Tuning an antibody against a mycobacterial AMP-binding enzyme

The target, an AMP-binding enzyme from Mycobacteriaceae or possibly one domain of it: EQVKIRGYRIELGEIRSALAGLDGIEQAAVIAREDSPGDKRLVGYVTESVTGAADPADIRARLGQRLPAYMVPAAVVVLDALPLTVNGKLNVRALPAPEYIEREKYCAP

The starting antibody Fv, with its heavy and light chains: VH: QVQLVQSGAEVRKPGASVKVSCKASGDGFIYYAFSWVRQAPGQGLEWMGSIFPYLGRIAYAQKFQGRVTITADESTSTAYMELSSLRSEDTAIYYCARGGLLRKFLASWGKGTLVTVSS VL: DIQMTQSPSTLSASIGDRVTITCRASEGIYKALAWYQQKPGKAPKLLIYKASTLQSGAPSRFSGSGSGTDFTLTISSLQPDDFATYYCQQFFSDRSTFGGGTKLEIK

The predicted pose of the binder on its target:
């Protein structure tokens, strides 16, 4: 699956495969979300091999070692399960919005 | 924000059973874990058990194993907790709490249901 | 079952103080820990999950830290609204447990 973000054509499957290849990750999914109008962002969703062991910041850092910066998801959300349809496909509508609060979003001009 | 609407206060005699309901507003019922947490007067929080319908998982605290039954009905978006063989020590407020979407920490809480067990 | 030990059980502090509450697990739980605030007569409210992630809508003066067995909840500058009882909860095991609580009182 391919999406366009800020002029880049991005293969979501490549990001998903890189996430799934990291130690401590059981399952992975990647989508493009537009939680604010005009602001499309990549978000990764992962399940843990060991509950409580995954750290989104560490995951993003490890992805940055394998992928170009523009392919690293803006956020990684840890879930207890990925929501699948009866056909085994990802139920995108059931995925929660990420937390983008790693730093303050506002800054003084 | 989701509303968790719990059934009303109950009075029971020792040896009886009580069943408390918790109706969740909103969509996606099966993708949330529902937990029951009680609090006796002047005491702390005590986790009783949980159900996660999507995963088909039910767990009970050891203290309540054999006395508590937790169920969920997707068609009515309602979780239930039934406690049997009631004792005076079971007098407490019983909270329904719901996890975050696909996560088990208790993001939303009902207002509680007072259950009084007296002779 | 995993035992969660909170300390102190009661804490007296003044408005503006930096407050630290601790929670210890009887075995390693990585970061599978949440913190809750409860005011008298009210249901608990989630503050922190995954040990350090602030819940949406919770004041930024609250922070959590720790991994493994030792965890802390910190209030950077105590406000009148923060006088309450605080509970930790492990969700590492299917059989979750709460700590005994820490009552934060005005000095």
């Amino acid at each position: 699956e391919q999406v366009k973000i800020r002029g880049y054509r991005i293969e979501l499957g490549e990001i998903r495969s890189a996430l799934a290849g990291l130690d401590g990750i059981e399952q992975a999914a990647v989508i493009a979300r537009e939680d604010s109008p005009g602001d499309k962002r990549l978000v990764g969703y992962v399940t843990e091999s060991v509950t409580g062991a995954a750290d989104p910041a560490d995951i993003r850092a490890r992805l940055g070692q394998r992928l170009p910066a523009y392919m690293v998801p803006a956020a990684v959300v840890v879930l207890d399960a990925l929501p699948l349809t009866v056909n085994g496909k990802l139920n995108v509508r059931a995925l929660p919005a990420p937390e983008y609060i790693e730093r303050e979003k506002y800054c003084a001009p | 924000q989701v509303q968790l609407v719990q059934s009303g206060a109950e009075v029971r005699k020792p040896g009886a059973s009580v069943k408390v309901s918790c109706k969740a507003s909103g969509d996606g019922f099966i993708y949330y874990a529902f937990s029951w947490v009680r609090q006796a007067p002047g005491q702390g929080l005590e986790w009783m058990g949980s159900i996660f319908p999507y995963l088909g998982r039910i767990a009970y605290a050891q203290k309540f194993q054999g006395r508590v039954t937790i169920t969920a009905d997707e068609s009515t978006s309602t979780a239930y907790m039934e406690l049997s063989s009631l004792r005076s020590e079971d007098t407490a407020i019983y909270y329904c709490a719901r996890g975050g979407l696909l996560r088990k920490f208790l993001a939303s809480w009902g207002k509680g249901t007072l259950v009084t067990v007296s002779s | 079952d995993i035992q969660m030990t909170q300390s102190p059980s009661t804490l007296s502090a003044s408005i503006g103080d930096r407050v630290t509450i601790t929670c210890r697990a009887s075995e390693g739980i990585y970061k599978a820990l949440a913190w809750y605030q409860q005011k008298p007569g009210k249901a608990p409210k989630l503050l922190i999950y995954k040990a350090s992630t602030l819940q949406s809508g919770a004041p930024s003066r609250f922070s959590g830290s720790g991994s493994g067995t030792d965890f802390t909840l910190t209030i950077s500058s105590l406000q009148p609204d923060d006088f309450a009882t605080y509970y930790c909860q492990q969700f590492f095991s299917d059989r979750s447990t709460f700590g005994g609580g820490t009552k934060l009182e005005i000095k």

In the starting model, the antibody sat on a surface made mostly of loops. The heavy chain covered the target's Leu79 to Leu84, a largely nonpolar stretch interrupted by acidic Asp80, and reached Asn91, Ala94 and Pro96. The light chain met a second stretch, Val50 to Ala54, whose small side chains left the backbone accessible.

Antibody residues are marked heavy or light below, and all others belong to the target. Numbering runs sequentially along each chain. Every structure and binding outcome here was computed, and none was checked by experiment. Each variant was built on, and compared with, the best design so far, called the reference.

1. Heavy L102G was a large predicted loss for binding. In CDR-H3, the leucine had rested against the target's Leu79 and Pro83 while its backbone hydrogen-bonded to that of Asp80. With glycine, the antibody could not be placed reliably, perhaps because removing the side chain both emptied a nonpolar contact and loosened the loop.

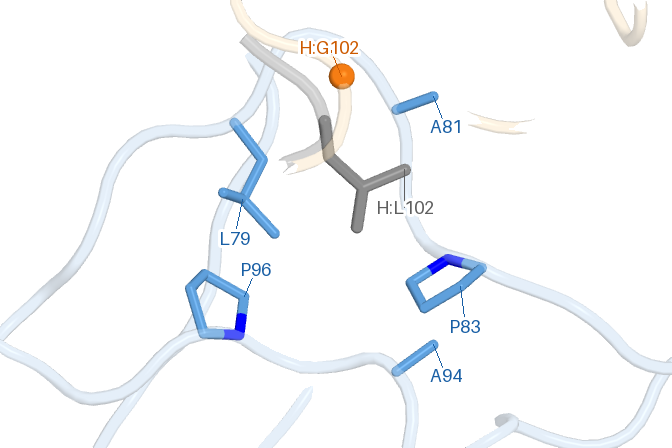
Heavy L102G laid onto the reference pose near Leu79 and Pro83, with the old side chain in gray, the new residue in orange and target residues in blue. The close-ups each come from a single predicted structure, whose polar contacts are dashed; the text counts only contacts that most of the models share.

2. The variant combining heavy L55K and heavy K104R was predicted to bind more tightly than the reference. In CDR-H2, the new lysine kept the leucine's contact with Ala81. In CDR-H3, the arginine traded a backbone hydrogen bond to Asp80 for a salt bridge, a natural pairing of opposite charges. Light Phe92 also picked up Val50. Neither substitution could be credited separately, and both entered the reference.

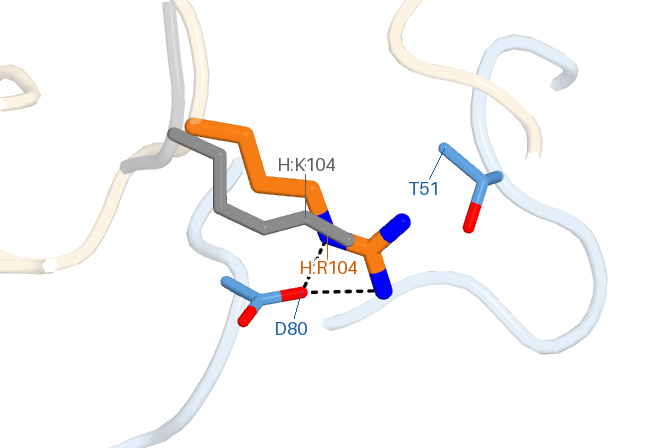
Heavy K104R beside the target's Thr51 and Asp80.

3. Our model estimated that light F92L sharply diminished binding. The CDR-L3 phenylalanine had covered Val50 and Thr51, whereas leucine reached only Thr51. Across the interface, heavy Tyr54 left Leu82 and Pro83 for Asp80, which also formed a salt bridge with heavy Lys55. The aromatic ring may therefore have helped seat the whole antibody, and it was retained.

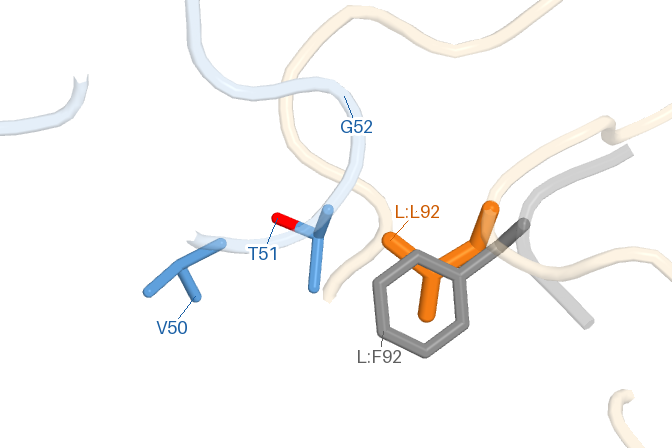
Light F92L next to the target's Val50, Thr51 and Gly52.

4. Heavy Y54A with light F92I was a major setback for computed binding. The CDR-H2 tyrosine had lain along Ala81, Leu82 and Pro83, hydrogen-bonding to the backbone of Leu82 and Leu84, while light Phe92 had covered Val50 and Thr51. No trustworthy complex emerged without the two rings, so their shares of the damage were unclear. Both stayed in the reference.

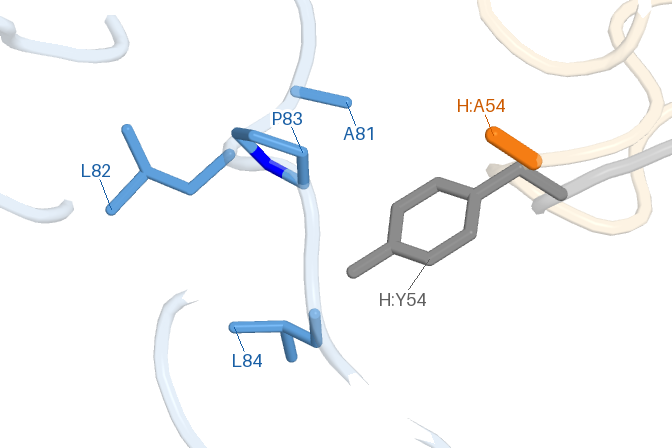
Heavy Y54A along the target's Ala81 to Leu84.

5. Taken alone, the heavy L102Q variant was expected to bind far less tightly than the reference. Glutamine offered roughly leucine's bulk, yet the model found no convincing way to dock it. Its polar amide probably made a poor partner for the hydrocarbon side chains of Leu79 and Pro83.

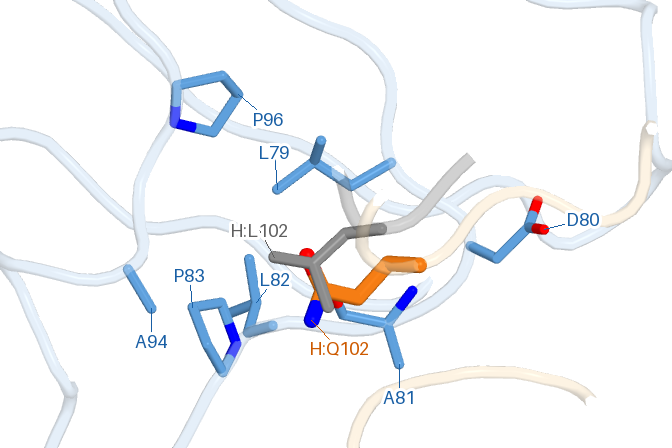
Heavy L102Q among the target's Leu79, Asp80 and Pro83.

6. By the model's estimate, heavy L102T greatly weakened binding. Again, no dependable structure was available to inspect. Threonine, shorter than leucine and carrying a hydroxyl, likely presented too little nonpolar surface to span Leu79 and Pro83. The reference kept its leucine.

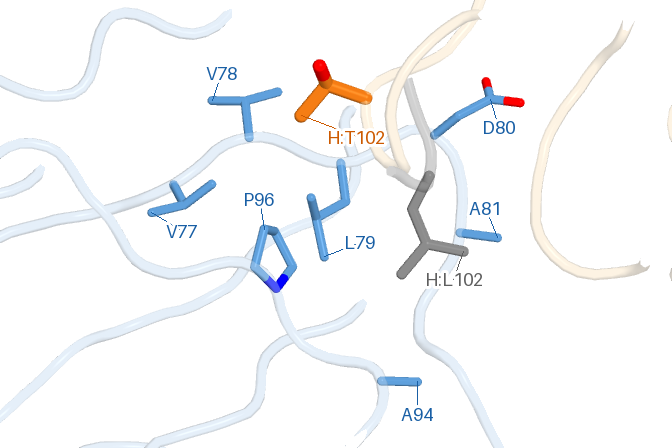
Heavy L102T laid onto the reference pose, near the target's Leu79, Asp80 and Ala94.

7. Heavy R104K with light F91Y was binding-neutral in the prediction. Returning to lysine gave up the salt bridge with Asp80 and restored the backbone hydrogen bond to it. In CDR-L3, tyrosine only grazed Thr51, as phenylalanine had. This suggested that either basic residue could serve beside Asp80, although the two substitutions might have offset each other. Neither was kept.

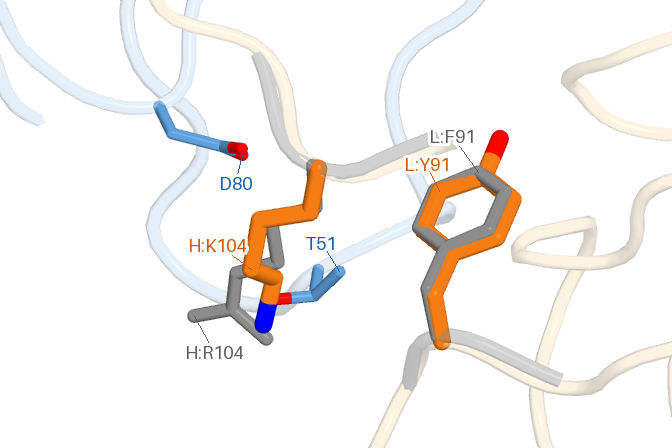
Heavy R104K and light F91Y with the target's Thr51 and Asp80.

8. On its own, light Y30R gave a variant predicted to hold the target much more weakly. The CDR-L1 tyrosine had lain across Val50, Gly52 and Ala53, and with arginine the binding arrangement became uncertain. A flat ring plausibly suited this uncharged loop better than a flexible, charged side chain did.

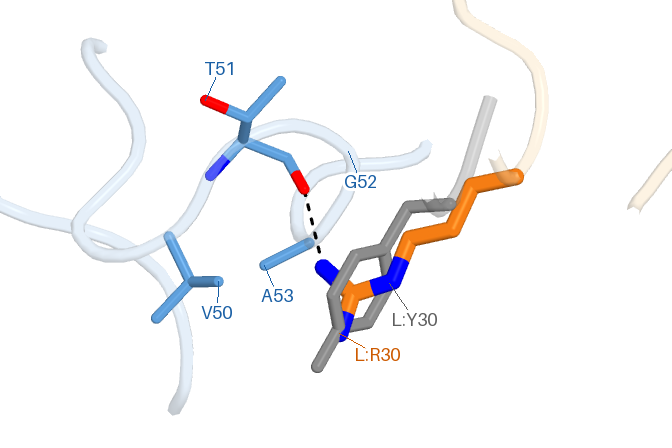
Light Y30R against the target's Val50 to Ala53.

9. Our model estimated that heavy R57G with light Y30G severely reduced binding. The first substitution removed a CDR-H2 salt bridge to Asp80, and the second shrank the tyrosine's broad contact to a faint touch on Gly52. Light Lys50 also slipped off Gly52 and light Phe92 off Val50, though heavy Arg104 gained a backbone hydrogen bond to Asp80. Either glycine could have contributed, and both were dropped.

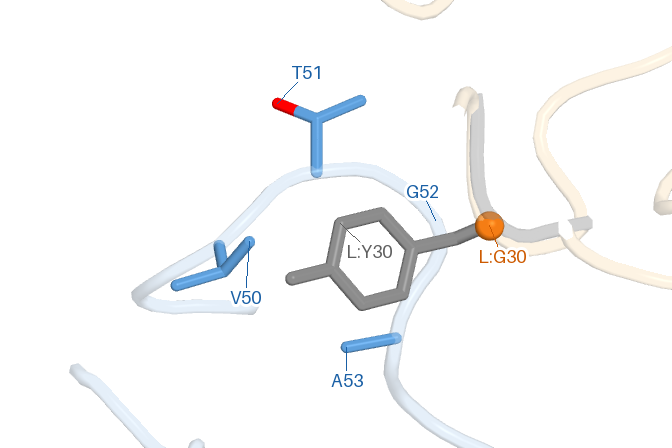
Light Y30G facing the target's Val50, Gly52 and Ala53.

10. Heavy F52V with light A32V was a steep loss for modelled binding. The CDR-H2 phenylalanine had leaned on Asp80 and the CDR-L1 alanine on Thr51. Valine may have left a gap at the first site or crowded the second, but the complex was too uncertain to tell. The reference stood.

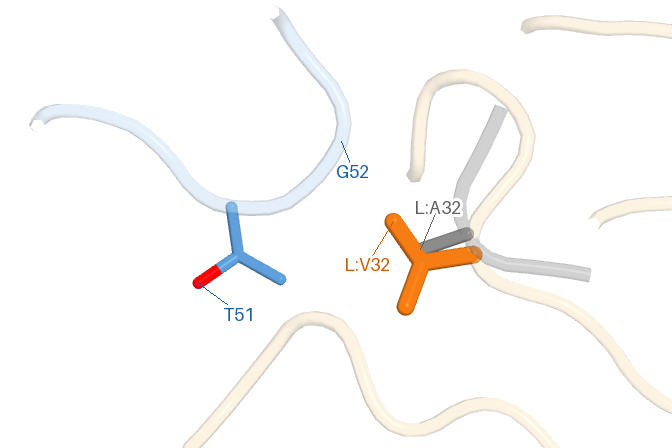
Light A32V beside the target's Thr51 and Gly52.

11. Taken alone, the heavy L101I variant was expected to bind about as tightly as the reference. The CDR-H3 isoleucine kept leucine's contact with Pro96 and added Ala94, while light Phe92 lost Val50. The position seemed to accept either of these similar nonpolar shapes, and leucine remained.

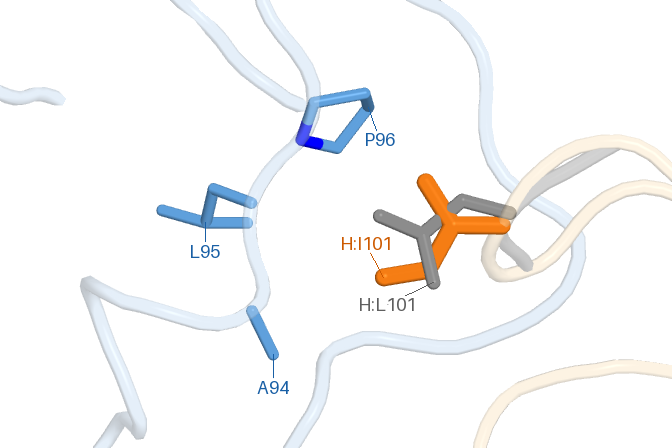
Heavy L101I near the target's Ala94, Leu95 and Pro96.

12. The model estimated that heavy A33T boosted binding. The CDR-H1 alanine had made no consistent contact, and threonine only brushed Asp80, but heavy Phe52 now settled against Ala81. The benefit may thus have been indirect, with the larger side chain adjusting how its neighbors sat. This variant became the reference.

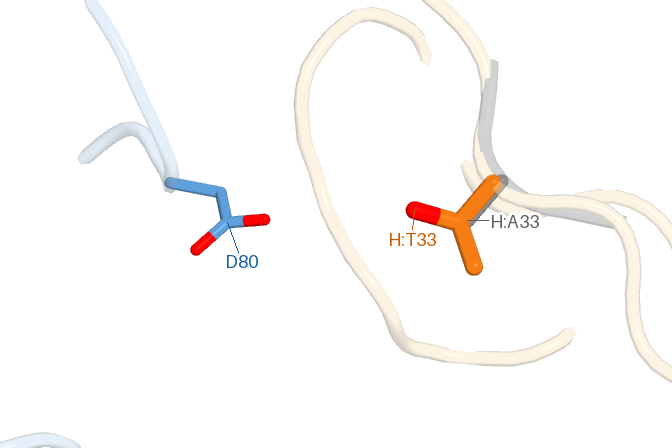
Heavy A33T with the target's Asp80.

13. Heavy R57K was neutral for predicted binding. Lysine did not maintain arginine's salt bridge to Asp80, or any other lasting contact. Meanwhile heavy Arg104 gained a backbone hydrogen bond to Asp80, and light Phe92 lost Val50. The arginine stayed, but its bridge looked dispensable, making light Y30G the likelier source of the loss in variant 9.

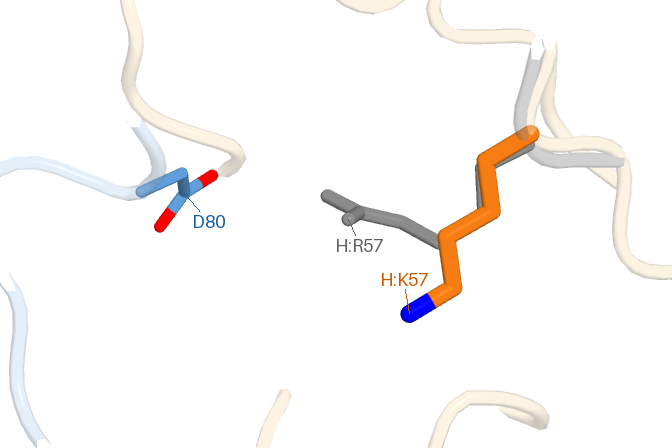
Heavy R57K and the target's Asp80.

14. The variant pairing heavy Y54L with heavy R57F was predicted to bind less tightly than the reference. Leucine merely skimmed Ala81 and Leu82, giving up the tyrosine's contact with Pro83 and its hydrogen bonds to the target backbone. Phenylalanine lost the Asp80 salt bridge, and heavy Arg104 again gained its backbone hydrogen bond. Since losing that bridge had been tolerated before, the missing tyrosine was the more probable cause. Neither substitution was adopted.

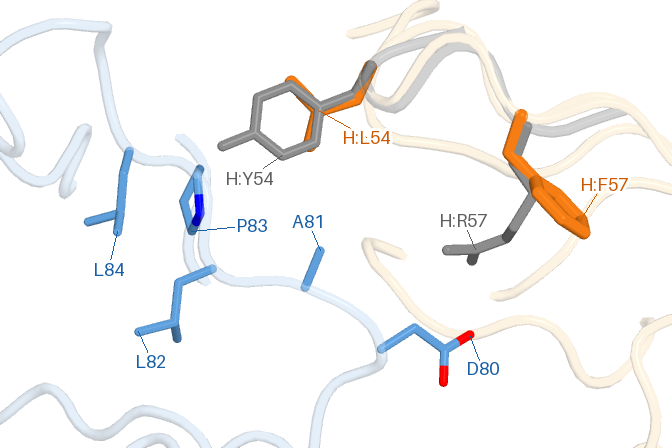
Heavy Y54L and heavy R57F along the target's Asp80 to Leu84.

15. Our model estimated that heavy F52R with heavy R103W drastically diminished binding. The phenylalanine had rested on Ala81, and the CDR-H3 arginine on Leu79. A new charge beside alanine or a bulky ring beside leucine could each have disturbed the fit, but no reliable structure emerged to distinguish them. Both were discarded.

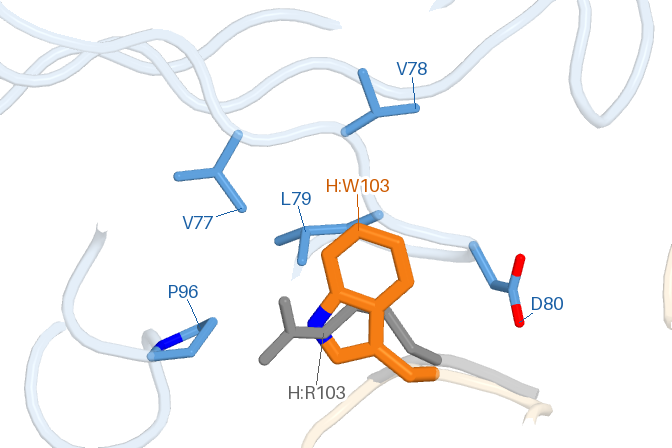
Heavy R103W near the target's Val77, Leu79 and Pro96.

16. Heavy G28F with heavy G100A was a predicted gain for binding. Neither glycine had engaged the target consistently. The new CDR-H1 phenylalanine reached the helical residues Arg93 and Ala94, while the CDR-H3 alanine still made no stable contact. Asp80 lost its salt bridge with heavy Arg57 and gained a hydrogen bond from the backbone of heavy Arg104. The ring's added packing was a plausible explanation, although alanine might also have stiffened its loop. Both were carried forward.

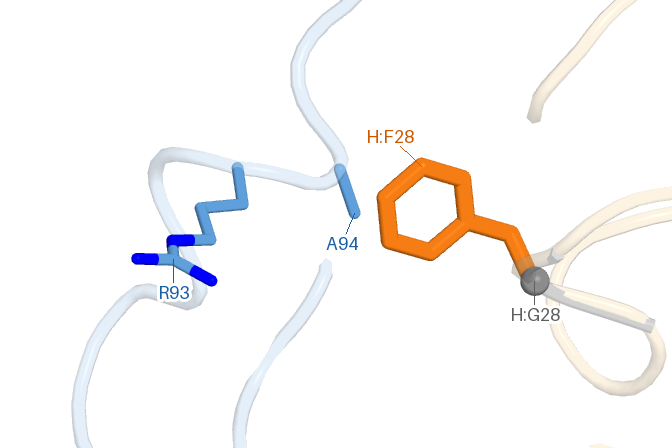
Heavy G28F beside the target's Arg93 and Ala94.

17. The variant carrying heavy L102F and light Y30K was expected to bind far less tightly than the reference. Phenylalanine kept leucine's contacts and added Ala81 and Ala94, but heavy Arg103 came away from Leu79 and Pro96, and heavy Tyr31 lost a hydrogen bond to the Leu84 backbone. The lysine held Gly52 and Ala53 but missed Val50, while light Tyr49 gained a hydrogen bond to Glu99. Crowding in CDR-H3, loss of the CDR-L1 ring, or both may have outweighed the new contacts. The reference was unchanged.

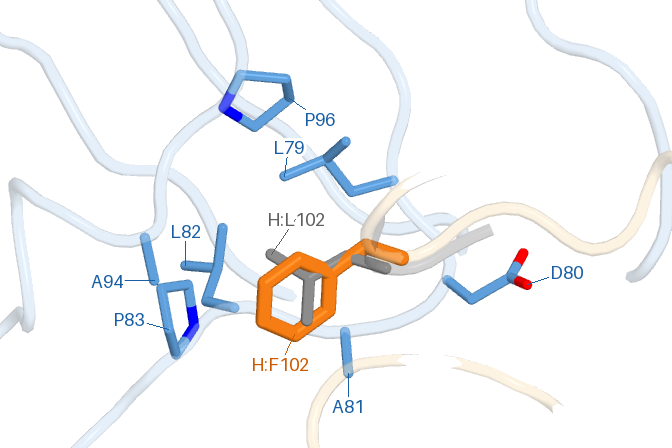
Heavy L102F among the target's Leu79, Ala81, Pro83 and Ala94.

18. By the model's estimate, heavy L102S strongly reduced binding. Serine preserved the backbone hydrogen bond with Asp80 and still met Leu79, but fell short of Pro83. Heavy Tyr54 lost its packing against Leu82 and heavy Arg103 against Pro96, although heavy Leu101 gained Leu95. Backbone pairing apparently could not make up for the missing nonpolar bulk, and leucine was retained.

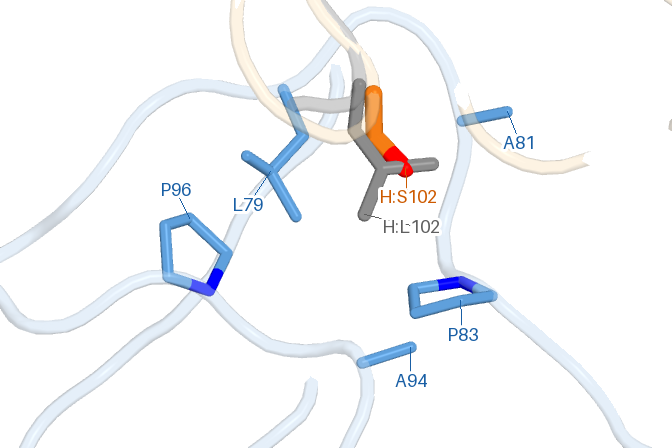
Heavy L102S near the target's Leu79 and Pro83.

The best design overall was variant 16, which was predicted to bind far better than the starting antibody. It carried heavy G28F, A33T, L55K, G100A and K104R, with the light chain unchanged.

Its sequence: VH: QVQLVQSGAEVRKPGASVKVSCKASGDFFIYYTFSWVRQAPGQGLEWMGSIFPYKGRIAYAQKFQGRVTITADESTSTAYMELSSLRSEDTAIYYCARGALLRRFLASWGKGTLVTVSS VL: DIQMTQSPSTLSASIGDRVTITCRASEGIYKALAWYQQKPGKAPKLLIYKASTLQSGAPSRFSGSGSGTDFTLTISSLQPDDFATYYCQQFFSDRSTFGGGTKLEIK

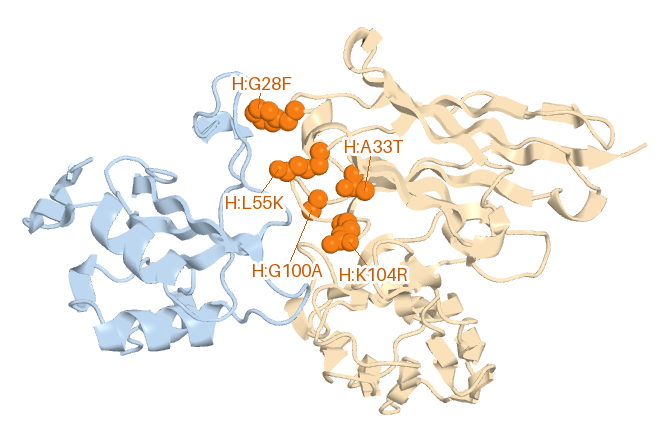
The whole final complex, with the target in pale blue, the antibody in pale orange and side chains that differ from the start as orange spheres.

For this target, the predictions favored nonpolar and aromatic side chains laid against its loops, supported by hydrogen bonds to its backbone. The clearest case was leucine at heavy 102, spanning Leu79 and Pro83. Tyrosine at light 30 and phenylalanine at light 92 were preferred over the Val50 to Ala53 loop. Tyrosine at heavy 54 combined packing with hydrogen bonds to Leu82 and Leu84, although the evidence for it came only from paired substitutions.

Around that core, the best-predicted design placed a basic residue at heavy 104 beside Asp80, a threonine at heavy 33, and an aromatic ring at heavy 28 against Arg93 and Ala94. Of these, only the threonine's benefit was isolated. There was some latitude at heavy 101, where isoleucine matched leucine, and at heavy 57, where a further salt bridge to Asp80 appeared unnecessary.

The predictions argued against small or polar residues at heavy 102, basic residues or glycine at light 30, and aliphatic replacements for the rings at light 92 and heavy 54. They favored leaving those central side chains intact and building outward from positions that made little contact.